# An antibody interface with an Orientia TPR repeat protein

How can a binder cover exposed hydrophobic side chains while accommodating the charged groups beside them? This problem arose on a TPR repeat family protein from Orientia tsutsugamushi, where helices bearing both kinds of residue adjoined a loop containing aromatic rings. The binder was an antibody Fv. All structures and outcomes were predicted by computation, and none was measured.

Target sequence: MKGVCLGKLGQFQKAIKNFDLAIKYKPDLAVSYVYKGVCLDELGQRKEALENFDLAIKYDPNNGTLYKF

Starting Fv: VH: QVQLVQSGAEVKKPGASVKVSCKASGYSFTDSVFHWVRQAPGQGLEWMGRIFPKQGITKYAPRLQDRVTMTRDTSTSTVYMELSSLRSEDTAVYYCARTAEVYHGESVYWGQGTTVTVSS VL: DVVMTQSPLSLPVTLGQPASISCKSSQSLLDDFGNQALNWFQQRPGQSPRRLIYEASNRASGVPDRFSGSGSGTDFTLKISRVEAEDVGVYYCMQSYSDTSTFGQGTRLEIK

Computed backbone of the complex, before any changes:
Amino acid sequence: MKGVCLGKLGQFQKAIKNFDLAIKYKPDLAVSYVYKGVCLDELGQRKEALENFDLAIKYDPNNGTLYKF
Amino acid sequence: QVQLVQSGAEVKKPGASVKVSCKASGYSFTDSVFHWVRQAPGQGLEWMGRIFPKQGITKYAPRLQDRVTMTRDTSTSTVYMELSSLRSEDTAVYYCARTAEVYHGESVYWGQGTTVTVSS
Amino acid sequence: DVVMTQSPLSLPVTLGQPASISCKSSQSLLDDFGNQALNWFQQRPGQSPRRLIYEASNRASGVPDRFSGSGSGTDFTLKISRVEAEDVGVYYCMQSYSDTSTFGQGTRLEIK
Repeated sequence: MKGVCLGKLGQFQKAIKNFDLAIKYKPDLAVSYVYKGVCLDELGQRKEALENFDLAIKYDPNNGTLYKF
Repeated sequence: QVQLVQSGAEVKKPGASVKVSCKASGYSFTDSVFHWVRQAPGQGLEWMGRIFPKQGITKYAPRLQDRVTMTRDTSTSTVYMELSSLRSEDTAVYYCARTAEVYHGESVYWGQGTTVTVSS
Repeated sequence: DVVMTQSPLSLPVTLGQPASISCKSSQSLLDDFGNQALNWFQQRPGQSPRRLIYEASNRASGVPDRFSGSGSGTDFTLKISRVEAEDVGVYYCMQSYSDTSTFGQGTRLEIK
């Protein structure tokens, strides 16, 4: 996954740009919204993170990543 | 402020079912994930499953999936765990646990536990 | 299923001395985000469990700094730098890597 390795040590904004491109080409791919939401959350942008998690759930409600203990 | 209050102790016979409730307050119920964990006397913790109340999405431990059902009532902010075909080894304290928000929650809030005793 | 194995299962410790608990998983717990999906819980006698450590090394809010977690992949450690009387209880590791969580067997910490 192209953007995942960039999501550490302050490169979250660059990762978000990569996920935005993935969303542009495949707007119903749930994993892109999961990863974008995680990056937004790490930046402290909780409201935007939750919006992306809602979209991830819409496109794949059975993805367990968002429901982990 | 966040509280999880569970229903009272139950005594059941083998073959019966039990339904334990867990009422939440203090945060948005539908944005939380609820887990059920049980502990037999003198034993360790066993994860039973979880529910995401917004859509009722569940996942159960494979050992229990044939006997456990988790449900919710969003109007009362309550989740339920029902275990059927009870056996003596199901005697345990049953805990609900809440992760405050989907995905990244460092805090976990626990109910007080519900003792279920299965005896003939 | 991801199997979690703790050692030791019983840990008597002298007050003020360090304690160390090992947890091994049957597969790597490194997730797609670079986090180690390993948690440590404490259960004091007669109480509900509480989370001490998440993502292998992050202390949960309100947890004293004498508790620390480390490790990666399949090998993880919980350390208490100086054991206090209130630390008596059972300690569990738990993996949150897969959609189904699993606990280790528990380590009973006692003051000798």

Residues are numbered sequentially along each chain, not by an antibody scheme. Each trial was made from and compared with the current lead, initially the starting Fv.

## Heavy CDR2 and the target's aromatic loop

Trial 1 changed heavy Gln55 to Ile, at a CDR2 position that only grazed target Ile57 and Pro61. Computed binding went down. The pose shifted: the isoleucine met target Phe53, and heavy Lys54 traded its salt bridge with target Asp54 for bridges with target Asp41 and Glu42. The hydrophobic side chain may have drawn the loop into a less favorable position.

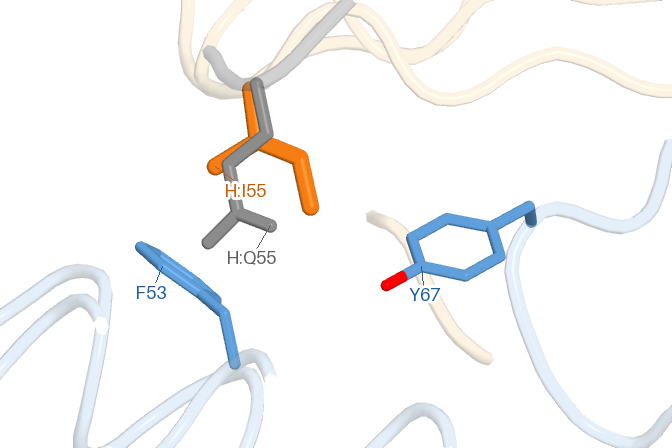
Heavy Gln55 to Ile near target Phe53 and Tyr67, with the old binder overlaid on the new pose (old side chain gray, new orange, target residues blue). Only one of the repeated predictions is pictured each time, with dashes for its possible hydrogen bonds; the text goes by what most predictions agree on, which may be fewer bonds.

Trial 2 combined heavy Ala97 to Leu with light Asp99 to Gln. These CDR3 residues had touched target Phe69 and Gly64, respectively. Predicted affinity was lower. The complex could not be modelled reliably, so crowding of target Phe69 by leucine remained a conjecture, and neither substitution could be blamed alone.

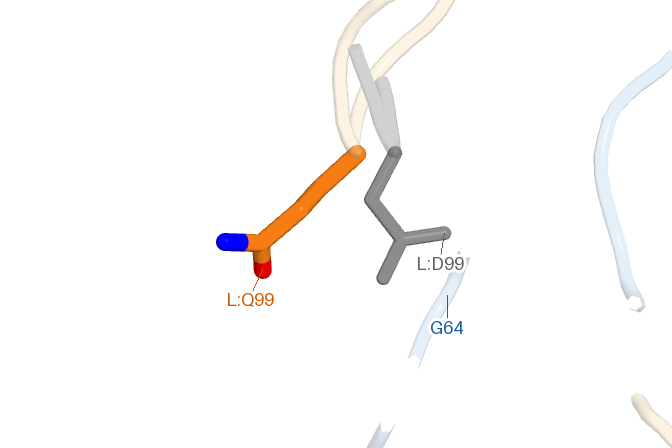
Light Asp99 to Gln beside target Gly64, with the variant overlaid on the earlier pose.

In trial 3, the substitution was heavy Arg50 to Tyr, in CDR2, where the arginine lay against target Tyr67. Computed binding went up, and this variant became the current lead. The tyrosine kept that contact, while heavy Val102 also reached target Tyr67 and the heavy Tyr103 backbone gained a hydrogen bond to target Arg46. A rigid ring probably suited the aromatic neighbor better than a flexible, charged chain.

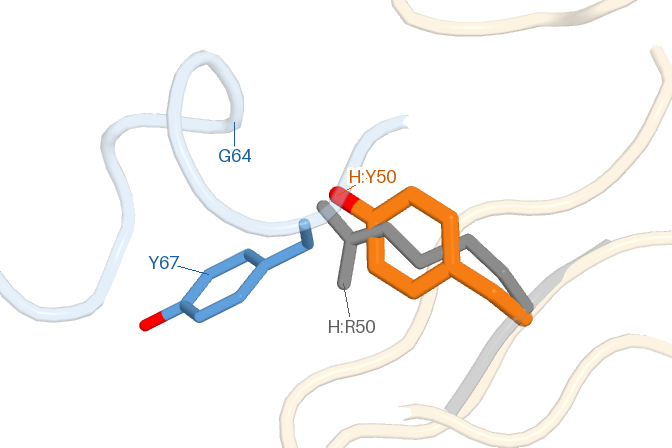
Heavy Arg50 to Tyr with target Gly64 and Tyr67.

Trial 4 changed heavy Phe52 to Val, replacing a CDR2 ring that spanned target Ile57 and Tyr67. The substitution was predicted to be damaging. Valine retained only the contact with target Tyr67, apparently lacking the reach to bridge helix and loop.

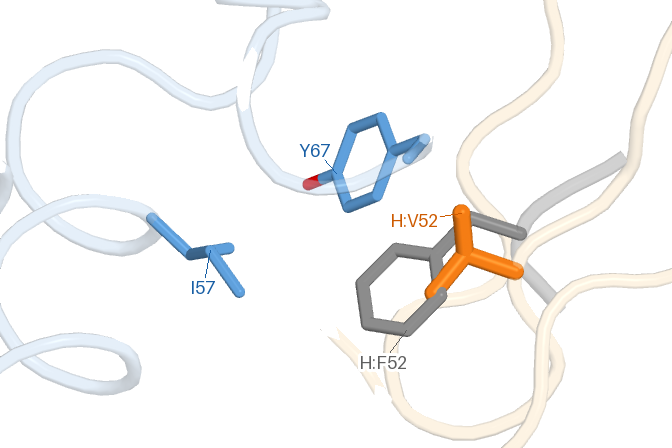
Heavy Phe52 to Val beside target Ile57 and Tyr67.

Trial 5 paired heavy Val33 to Ile with heavy Glu101 to Val. The CDR1 valine had touched target Tyr67, while the CDR3 glutamate had formed a salt bridge with target Arg46 and rested on target Leu50. The pair had lower predicted affinity. Heavy Ile33 stayed on target Tyr67 and heavy Val101 met target Phe53, but the salt bridge and neighboring backbone hydrogen bonds to target Arg46 disappeared. That loss was a plausible cause, although the substitutions were not separated here.

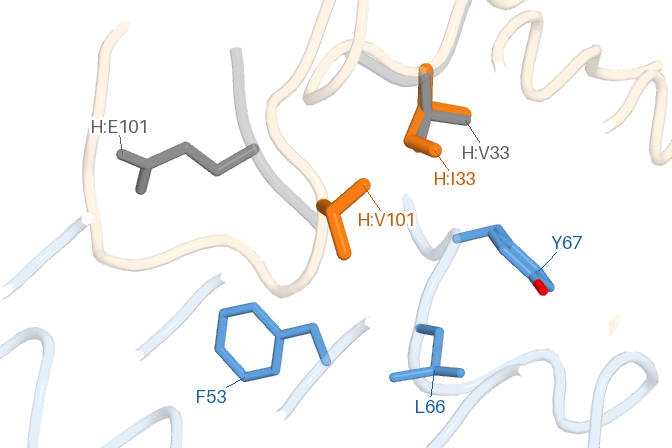
Heavy Glu101 to Val and Val33 to Ile near target Phe53, Leu66 and Tyr67, with the old binder overlaid on the new pose.

Trial 6 changed heavy Gln55 to Lys and light Asn35 to Thr. The glutamine now rested on target Pro61, and the CDR1 asparagine only brushed target Glu42. Predicted affinity was higher, and both substitutions were carried forward. The lysine lay against target Ile57, while the threonine remained marginal. Lysine may have offered hydrocarbon for packing while keeping a water-compatible tip, which isoleucine lacked, but the gain belonged to the pair.

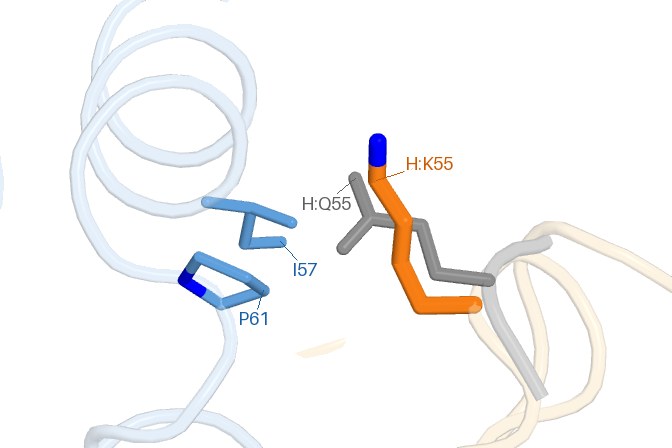
Heavy Gln55 to Lys with target Ile57 and Pro61.

## The light-chain loops and heavy CDR3

Trial 7 joined heavy Val33 to Ile with light Ser96 to Asp. The valine had contacted target Tyr67, and the CDR3 serine had skimmed target Lys68 and Phe69. Computed binding went down sharply. The isoleucine kept its partner, and the aspartate packed against target Lys68 and hydrogen-bonded to it through the binder's backbone. These added contacts did not explain the loss; partial burial of a carboxylate was one possibility.

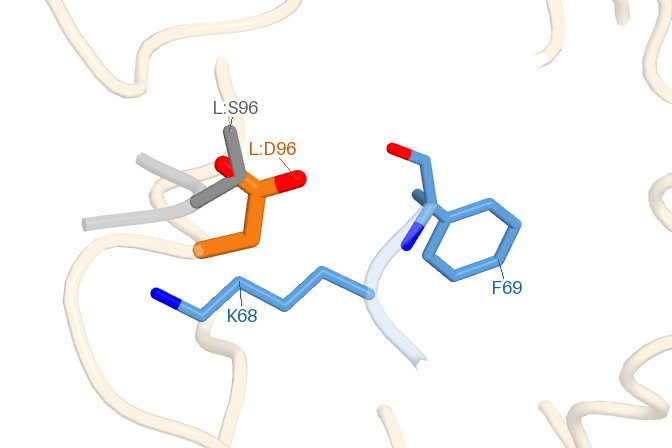
Light Ser96 to Asp near target Lys68 and Phe69.

Trial 8 changed heavy Gly105 to Asn, at a CDR3 position with no persistent target contact. This was predicted to be advantageous, and the variant became the current lead. Asparagine made no lasting contact either, but light Arg51 gained a hydrogen bond to the target Phe69 backbone, and light Asp99 met target Gly64. The effect was presumably indirect, perhaps because replacing glycine restrained the loop.

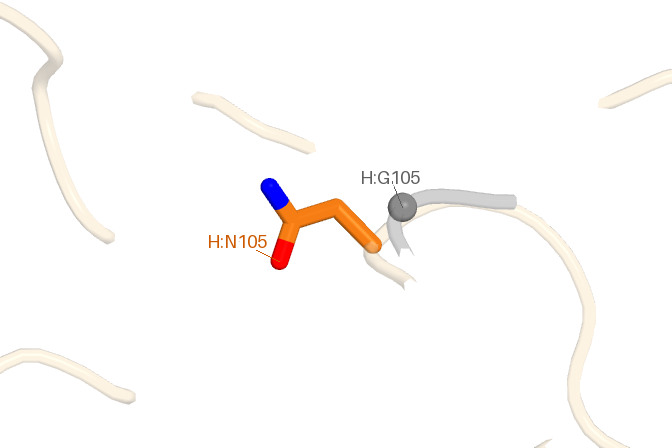
Heavy Gly105 to Asn, with no target residue close enough to be drawn.

In trial 9, light Phe33 to Val replaced a CDR1 ring that covered target Val34, Tyr35, Val38 and Thr65. Predicted affinity was essentially unchanged, and the current lead was retained. Valine still touched target Tyr35 and Val38, suggesting that a smaller hydrophobic group sufficed.

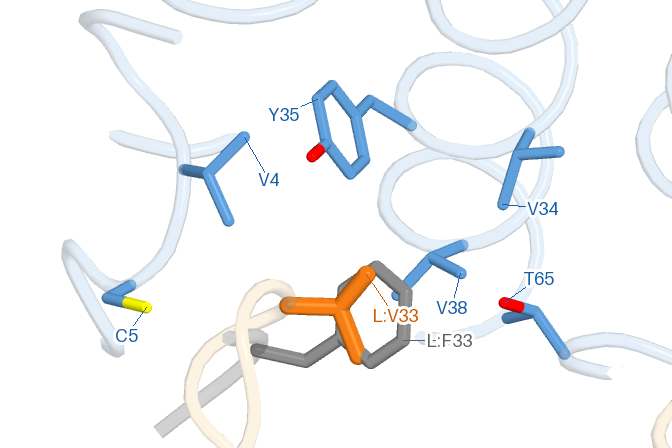
Light Phe33 to Val near target Val34, Tyr35, Val38 and Thr65.

Trial 10 changed heavy Val102 to Ala and heavy Val108 to Gln, both in CDR3. The former had nestled among target Phe53, Ile57, Leu66 and Tyr67, and the latter had touched target Phe69. Together they were predicted to be severely damaging. Alanine packed only against target Phe53, and its backbone bonded to target Leu66 instead of Arg46; glutamine remained beside target Phe69. Heavy Tyr103 also lost its backbone hydrogen bonds. Reduced packing and a polar amide in hydrophobic surroundings could both have contributed.

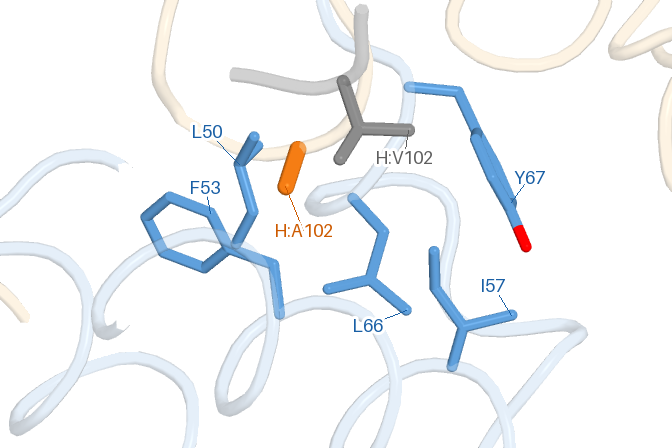
Heavy Val102 to Ala among target Leu50, Phe53, Ile57, Leu66 and Tyr67.

## The pocket between the chains and the surrounding loops

Trial 11 changed heavy His35 to Met, in CDR1, where the histidine lined the pocket around target Phe69. Computed binding went down. Methionine still touched that ring, which gained contacts with heavy Val33 and Thr99 but lost heavy Trp47, Ala97 and Trp110. The ring seemed to sit less deeply in the pocket.

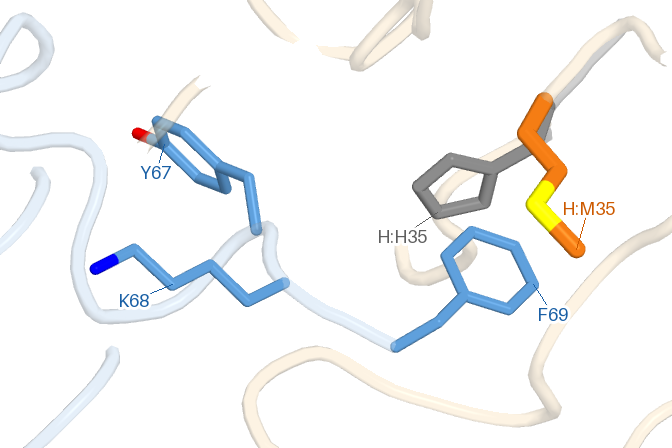
Heavy His35 to Met with target Tyr67, Lys68 and Phe69.

Trial 12 made the substitution heavy Tyr103 to His. This CDR3 tyrosine had packed against target Val38, Phe53 and Leu66, with its backbone hydrogen-bonded to target Arg46 and Leu66. Predicted affinity was far lower. Histidine kept target Val38 and hydrogen-bonded to target Glu42, but lost the other interactions. The smaller, more polar ring probably could not fill the hydrophobic site and hold the backbone in place.

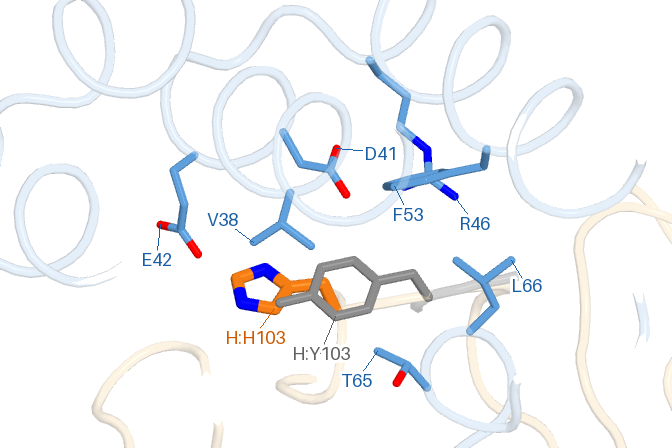
Heavy Tyr103 to His near target Val38, Glu42, Arg46, Phe53 and Leu66.

Trial 13 changed heavy Val33 to Ile alone, beside target Tyr67. It was predicted to be tolerated, with no clear gain, and was not carried forward. The contact was unchanged, so the extra carbon apparently fitted. This pointed to heavy Glu101 to Val and light Ser96 to Asp as the likely liabilities in trials 5 and 7, although those had started from earlier leads.

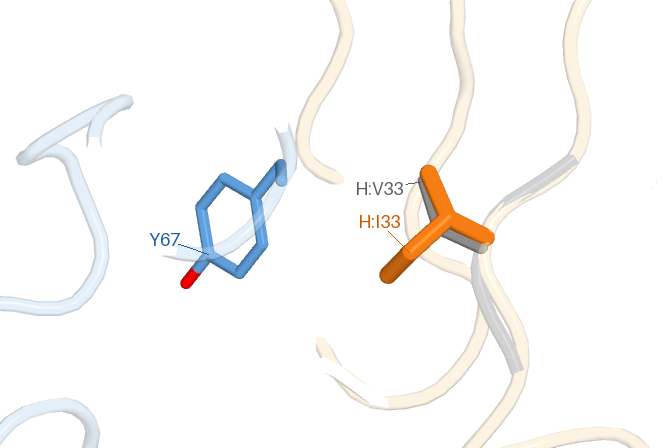
Heavy Val33 to Ile beside target Tyr67.

Trial 14 combined heavy Tyr103 to Leu with light Asp99 to Tyr. The original tyrosine had covered target Val38, Phe53 and Leu66, and the aspartate had touched target Gly64. Computed binding went down steeply. Light Tyr99 kept the glycine contact, but leucine only grazed target Val38 and Thr65 and lacked the backbone hydrogen bonds. As in trial 12, heavy Val102 lost target Ile57 and Tyr67, suggesting, without isolating the cause, that heavy Tyr103 supported its neighbor.

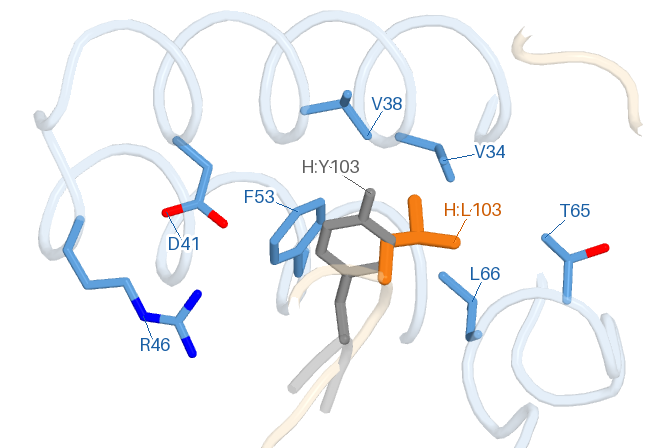
Heavy Tyr103 to Leu near target Val38, Phe53, Thr65 and Leu66.

In trial 15, heavy Val108 to Gly altered a CDR3 position that touched target Phe69. The variant had lower predicted affinity. Glycine made no stable contact, and light Arg51 lost its hydrogen bond to the target backbone. Light Phe41 now met target Phe69, but apparently could not make up for the missing pocket wall.

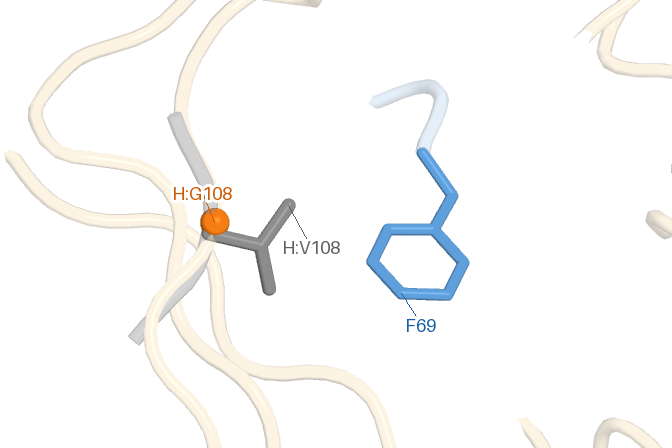
Heavy Val108 to Gly beside target Phe69.

Trial 16 changed heavy Tyr50 to Asn, where the ring had rested on target Tyr67. The change was predicted to be damaging. Asparagine hydrogen-bonded to that residue's backbone but gave up the packing, and light Arg51 again lost its bond. As in trial 3, a broad aromatic surface appeared preferable here.

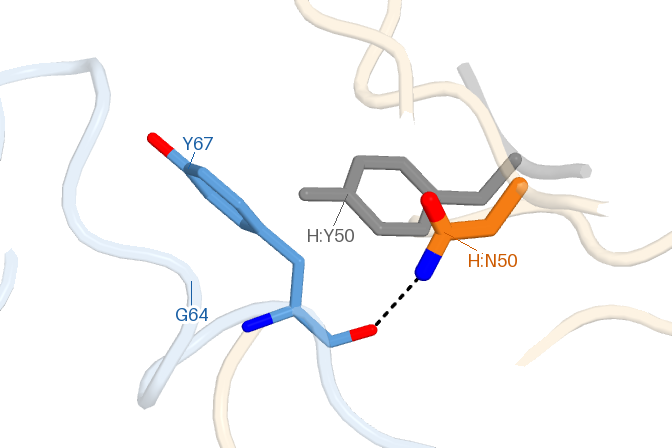
Heavy Tyr50 to Asn with target Gly64 and Tyr67.

Trial 17 paired heavy Tyr50 to His with heavy Ala97 to Tyr, at positions touching target Tyr67 and Phe69, respectively. Predicted affinity was much lower. No dependable binding geometry emerged, so new contacts could not be assigned. Trial 2 had also enlarged heavy Ala97, hinting at limited room in the pocket, but each trial included a second substitution.

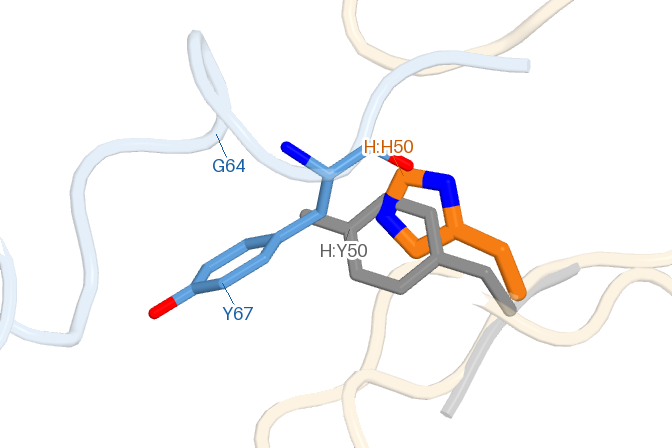
Heavy Tyr50 to His near target Gly64 and Tyr67, with the variant overlaid on the earlier pose.

Trial 18 changed heavy Tyr103 to Asn, again replacing the ring that met target Val38, Phe53 and Leu66. Computed binding went down. The pose shifted, leaving asparagine in only glancing contact with target Leu66, Lys68 and Phe69, and heavy Glu101 lost its salt bridge. Loss of the large ring was again the likely cause, though the contacts did not explain why asparagine cost less than histidine.

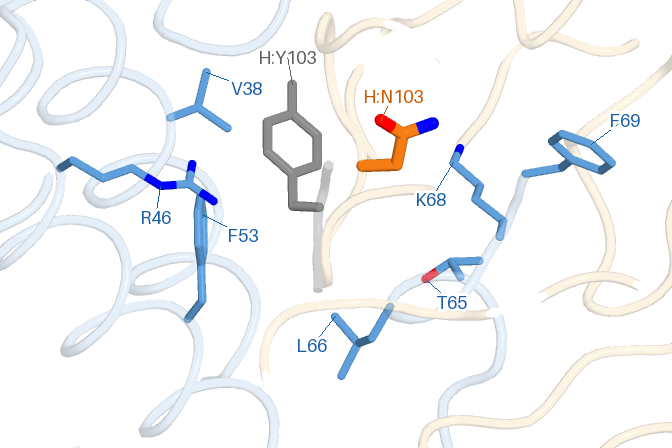
Heavy Tyr103 to Asn near target Val38, Phe53, Leu66, Lys68 and Phe69.

## The interface as a whole

The best design was the variant from trial 8, carrying heavy Arg50 to Tyr, Gln55 to Lys and Gly105 to Asn, together with light Asn35 to Thr. Its predicted affinity was far higher than that of the starting Fv, and its interface was modelled with confidence.

Final Fv: VH: QVQLVQSGAEVKKPGASVKVSCKASGYSFTDSVFHWVRQAPGQGLEWMGYIFPKKGITKYAPRLQDRVTMTRDTSTSTVYMELSSLRSEDTAVYYCARTAEVYHNESVYWGQGTTVTVSS VL: DVVMTQSPLSLPVTLGQPASISCKSSQSLLDDFGTQALNWFQQRPGQSPRRLIYEASNRASGVPDRFSGSGSGTDFTLKISRVEAEDVGVYYCMQSYSDTSTFGQGTRLEIK

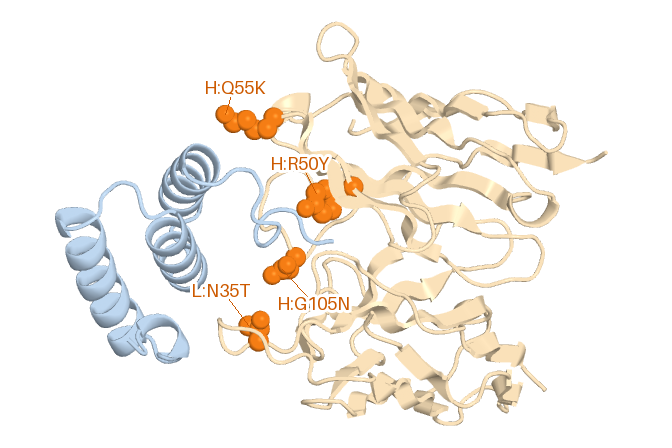
The final complex, with the target pale blue, the binder pale orange and side chains that differ from the start shown as orange spheres.

The predictions favored broad hydrophobic coverage where the target's helices met its loop: tyrosine at heavy 103 over target Val38, Phe53 and Leu66, valine beside it at heavy 102, and large aromatic rings at heavy 50 and 52 around target Tyr67. For target Phe69, they favored a snug pocket with histidine at heavy 35, valine at heavy 108 and probably a small residue at heavy 97.

Around this core, the favored design paired heavy Glu101 with target Arg46 and heavy Lys54 with target Asp54. It had asparagine rather than glycine at heavy 105, and lysine at heavy 55 in combination with light Thr35. Heavy 33 and light 33 each accepted another hydrophobic side chain.

The predictions argued against shrinking the central hydrophobic residues, trading their packing for an isolated hydrogen bond, or placing isoleucine at heavy 55. Less directly, they also argued against bulk at heavy 97 and a carboxylate at light 96.